# Side-chain changes in a minibinder against a long-chain fatty acid–CoA ligase

A surface that mixes aromatic rings, glycine-containing loops and charged side chains asks a binder to cover nonpolar groups while accommodating polar ones. The site examined here, on a long-chain fatty acid–CoA ligase from Actinomycetota, posed this problem for an 85-residue minibinder.

Target sequence, possibly a single domain of the enzyme: MFLDSRRDDLIISGGVNVYPAEIENVLSGLPGVHDVAVFGAPDERWGQRVCAAVVGDVRPDAVVEHARAHLAGYKCPKDVYLVEDLPRTGTGKVRRSQLAGKLGLAT

Starting binder: HNYNYEIYVYVKATESQIAEFREFFRDQYPDRDVEIVQADASEGLYVLYLALSSERSAKRMIMAIEYFFDTSFGGNEIKVELIQQ

All structures were modelled, and the effect of each change on binding was computed rather than measured.

Two binder helices formed the starting interface. From the first, F24, D27 and Q28 met the region around target V16 and Y74. From the second, M63 and Y67 lay against target G14 and W46, D70 paired with target R45, and F68 and T71 touched target Y74.

## Q28V and T71Y

Combining Q28V in the first helix with T71Y in the second was predicted to diminish binding relative to the start. The valine added contact with target Y74 but lost glutamine's hydrogen bond to the target N17 backbone. The tyrosine reached target K78 and the C76 backbone, giving up a bond to R68. Elsewhere, binder D27 gained a salt bridge, while hydrogen bonds to target G14 and G15 disappeared. Neither change could be blamed alone, and both were discarded.

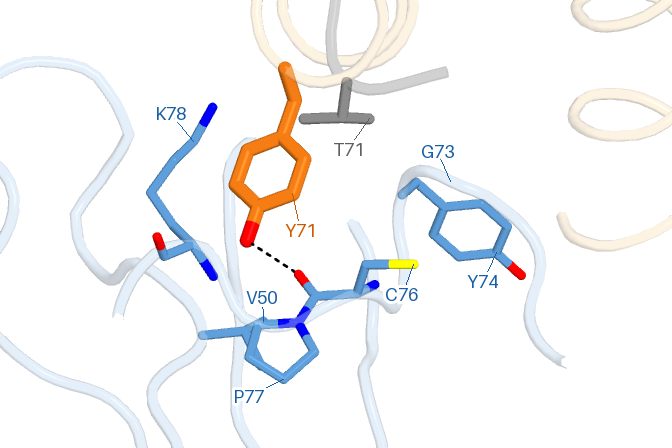
T71Y near target Y74, C76 and K78, with the old side chain gray, the new one orange and target residues blue. These views use one predicted model apiece and draw its polar contacts as dashes; the discussion ignores those that don't recur across predictions.

## M63F

M63F, in the second helix, left predicted binding about the same. Phenylalanine covered target G14 and W46 as methionine had, although the binder lost its hydrogen bonds to target G14 and G15. The starting design was retained.

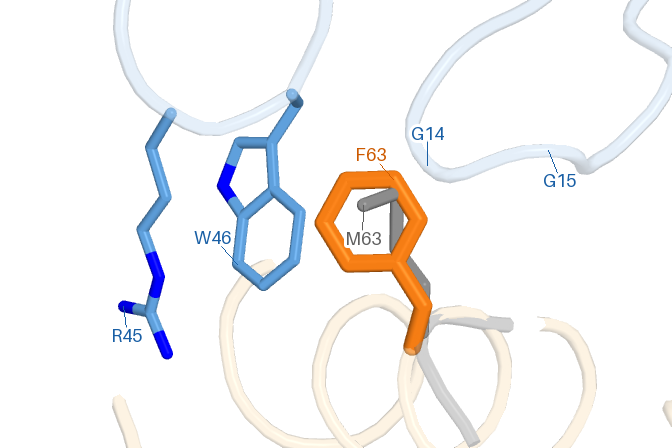
M63F beside target G14, G15 and W46.

## D70E

Lengthening a second-helix acid through D70E was predicted to preserve binding. Glutamate kept both the salt bridge to target R45 and the contact with W46, suggesting that either acid fitted. The change was not adopted.

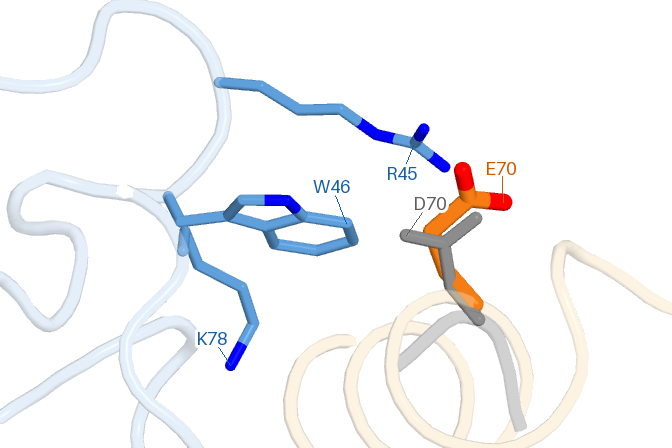
D70E with target R45, W46 and K78.

## Y10Q

The design carrying Y10Q showed essentially unchanged predicted binding and was set aside. Neither side chain at this first-strand position made lasting contact with the target.

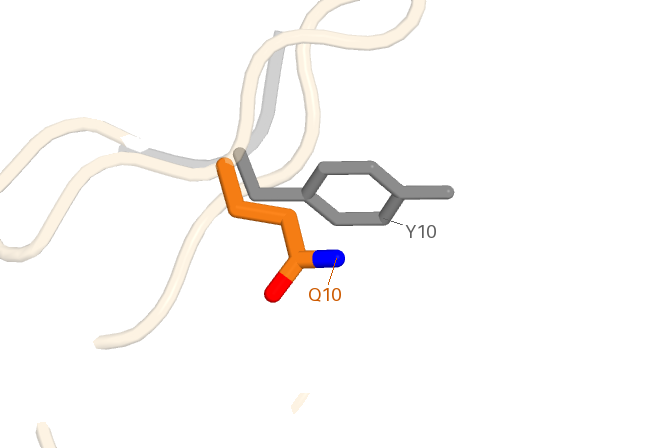
Y10Q, with no target residue close enough to draw.

## M63N and D70V

Together, M63N and D70V had little effect on computed binding. Asparagine replaced methionine's packing with a hydrogen bond to the target G14 backbone, while valine stayed against target W46 without the R45 salt bridge. New contacts, including a salt bridge from binder E20 to target R68, may have offset the losses. Neither change was kept.

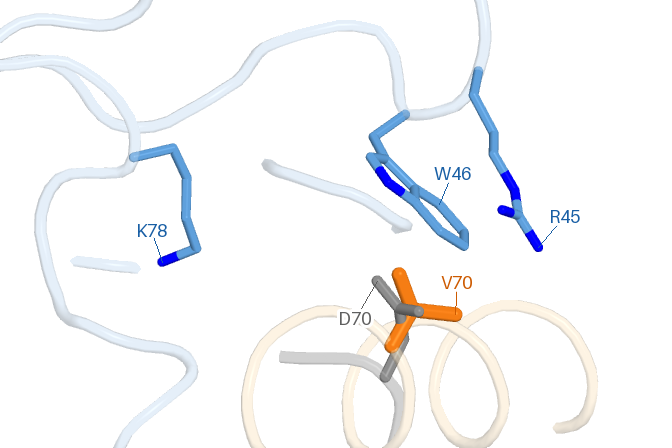
D70V among target R45, W46 and K78.

## D70R

Reversing the charge with D70R was predicted to diminish binding. The complex could not be modelled reliably, but aspartate had paired with target R45, making repulsion between the arginines a plausible cause. The start remained the best design so far.

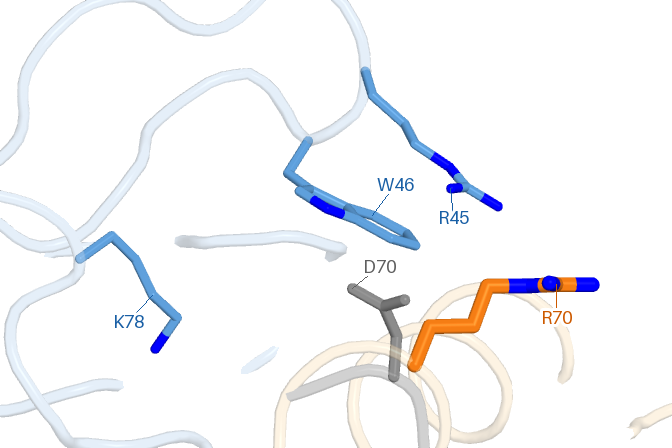
D70R alongside target R45, W46 and K78.

## D27E and Q28H

The adjacent first-helix changes D27E and Q28H were predicted to boost binding. The longer acid exchanged a hydrogen bond to target Y74 for a salt bridge with K75, despite approaching the like-charged target E22. Histidine kept the contact with target V16 and gave up the N17 backbone bond, instead resting against and hydrogen-bonding to Y74. Binder S72 also gained a bond to that tyrosine's backbone. The two contributions could not be separated, and this became the best design so far.

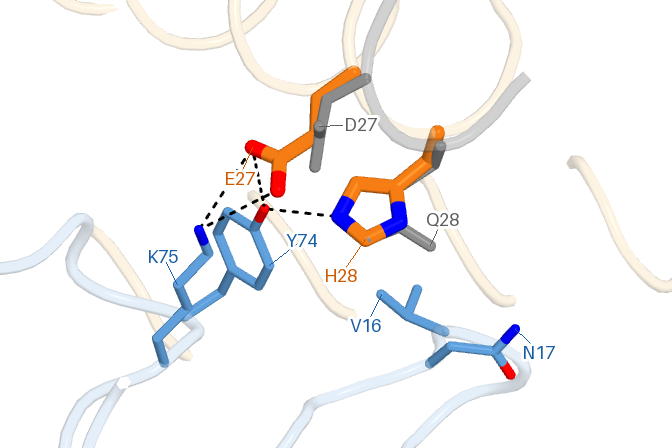
D27E and Q28H with target V16, N17, Y74 and K75.

## S72W

On this new background, S72W sharply diminished predicted binding and was dropped. The second-helix serine had sat against target G73 and bonded to the Y74 backbone. Tryptophan lacks that hydroxyl and was probably too bulky, although its placement was uncertain.

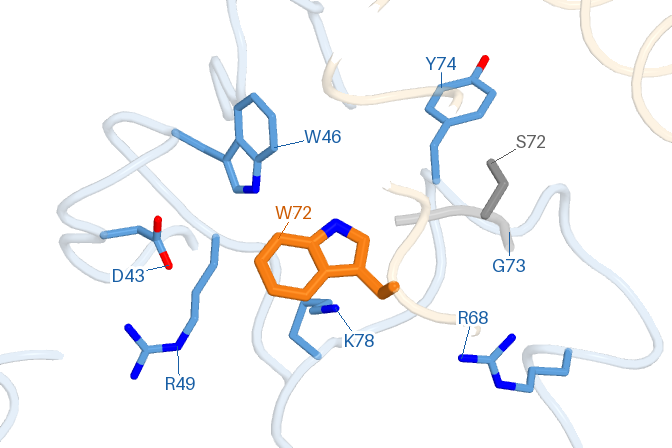
S72W laid onto the earlier design's pose, near target R68, G73 and Y74.

## H28Y and E66A

Pairing H28Y with the second-helix change E66A was predicted to diminish binding greatly. Histidine had engaged target V16 and Y74, whereas the glutamate only grazed target W46. This suggested that losing histidine mattered more, but no dependable structure or single change confirmed it. Both were discarded.

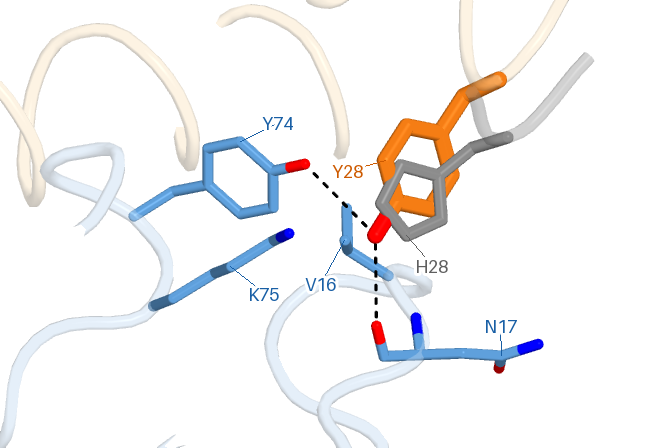
H28Y beside target V16, N17 and Y74.

## Y29Q

Predicted binding fell steeply with Y29Q, in a binder loop, so tyrosine stayed. It had made no persistent target contact, and the variant's position was unresolved, so contacts did not explain the result. Tyrosine may have supported the binder's own fold.

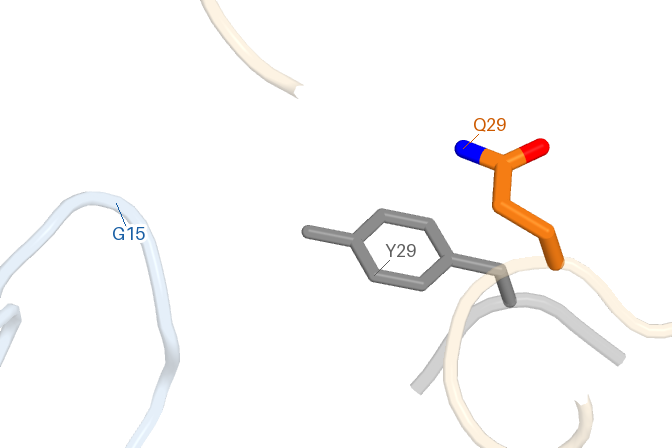
Y29Q with target G15.

## T71A

Trimming threonine to alanine with T71A was predicted to boost binding. Both residues touched target Y74, and binder Y67 lost its hydrogen bond to target S13, so the contacts offered no clear reason. Alanine's smaller size and greater helix propensity may have helped. T71A joined D27E and Q28H in the best design so far.

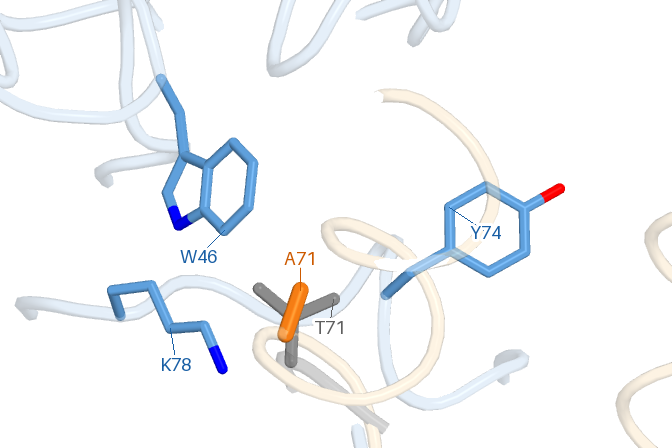
T71A near target W46, Y74 and K78.

## A71M

Enlarging the same position through A71M diminished computed binding, and alanine was retained. Methionine reached beyond target Y74 to W46, R49 and K78, but binder H28 no longer packed against Y74. The added bulk may have bought local contacts at the expense of the other helix's fit.

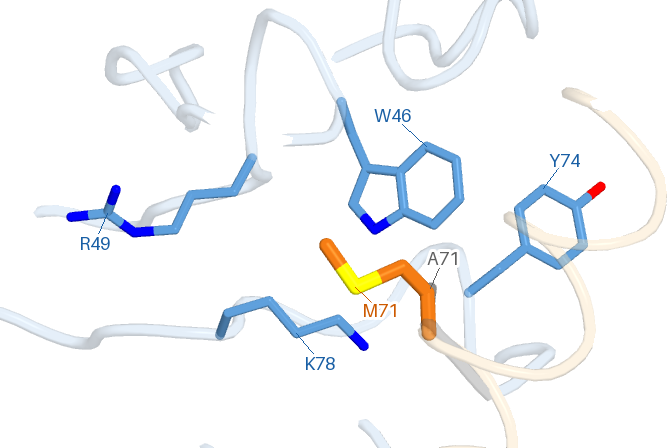
A71M among target W46, R49, Y74 and K78.

## Y67I

A large loss of predicted binding followed Y67I, which was rejected. The tyrosine had spanned target S13, G14, V16, W46 and Y74, hydrogen-bonding to the Y74 backbone. No reliable arrangement emerged with isoleucine, which presumably could replace neither the broad ring nor its hydroxyl.

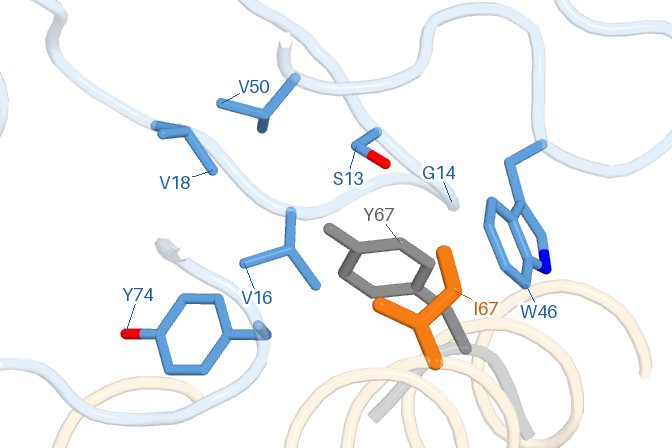
Y67I with target S13, G14, V16, W46 and Y74.

## M63F with D27E, Q28H and T71A in place

Introduced into the best design so far, M63F was predicted to boost binding and was carried forward. Phenylalanine again met the same target residues as methionine, G14 and W46, while binder Y67 regained its hydrogen bond to target S13. Since this change had been neutral at the start, its benefit appeared to depend on the intervening changes.

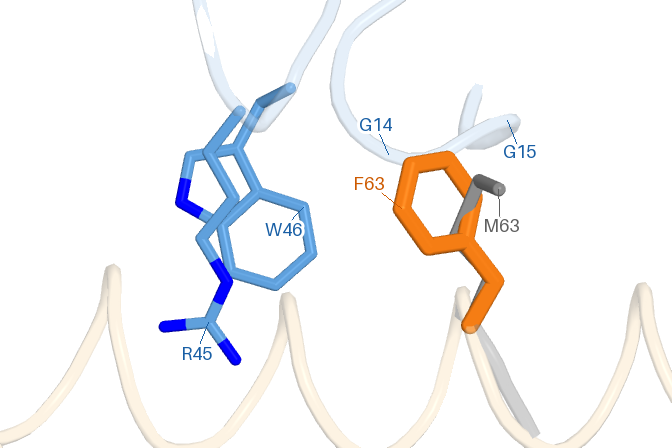
M63F alongside target G14, R45 and W46.

## A71D

The change A71D was predicted to diminish binding severely and was not kept. Alanine had touched target Y74 and bonded through its backbone to target K78, whereas aspartate held no stable contact. Binder E20 lost its salt bridge to target R68, and binder H28 its packing on target Y74. The cost of stripping water from a carboxylate beside an aromatic ring may have shifted the interface.

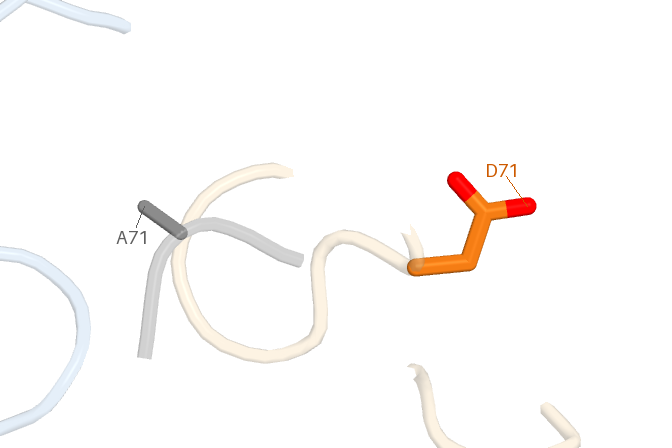
A71D, with the old binder laid onto the new pose and no target residue near enough to draw.

## Y67I with M63F in place

With phenylalanine now at binder position 63, Y67I again greatly diminished predicted binding and was rejected. Tyrosine had provided broad packing and hydrogen bonds to target S13 and the Y74 backbone, and without it the binder could not be placed with confidence. The nearby phenylalanine apparently did not compensate.

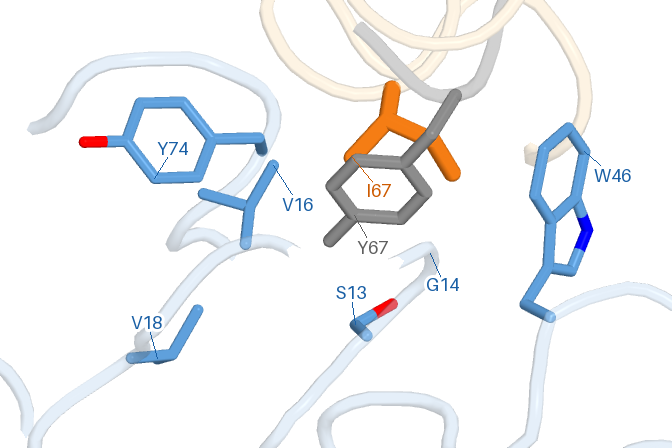
Y67I amid target S13, V16, W46 and Y74.

## D27E, Q28H, M63F and T71A

The best design overall carried these four changes. Its predicted binding was far stronger than that of the start, and its interface was modelled with confidence.

Final binder: HNYNYEIYVYVKATESQIAEFREFFREHYPDRDVEIVQADASEGLYVLYLALSSERSAKRMIFAIEYFFDASFGGNEIKVELIQQ

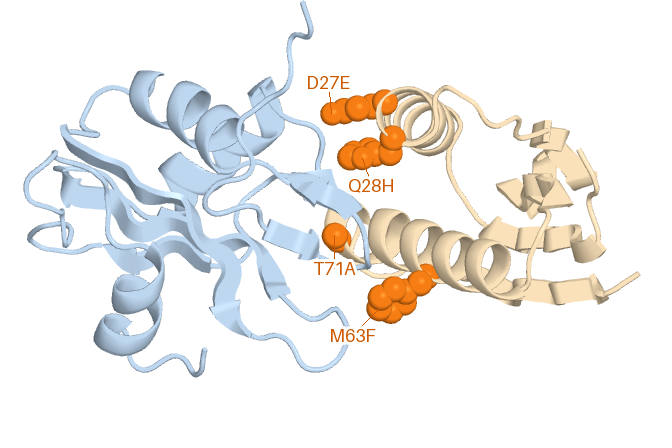
The final complex, with the target pale blue, the binder pale orange and side chains differing from the start as orange spheres.

The predictions favored a binder that surrounded target Y74 from both helices while covering V16 and W46. On the binder's first helix, this meant an aromatic F24 and the pairing of E27, an acid reaching target K75, with H28, a compact ring able to hydrogen-bond. Binder E20 added a salt bridge to target R68.

On the binder's second helix, they favored tyrosine at 67 for packing and hydrogen bonding, flanked by F68 and, once the other changes were present, F63. Small residues suited the next turn: nonpolar alanine at 71 and hydrogen-bonding serine at 72. Position 70 accepted either acid opposite target R45, or valine in combination with M63N.

The predictions argued against a positive charge at binder position 70, bulk at 71 or 72, an acid at 71, and the changes Y67I and Y29Q, even though Y29 lay outside the contact surface. Side chains that fitted with their neighbours generally fared better than those that merely touched more of the target.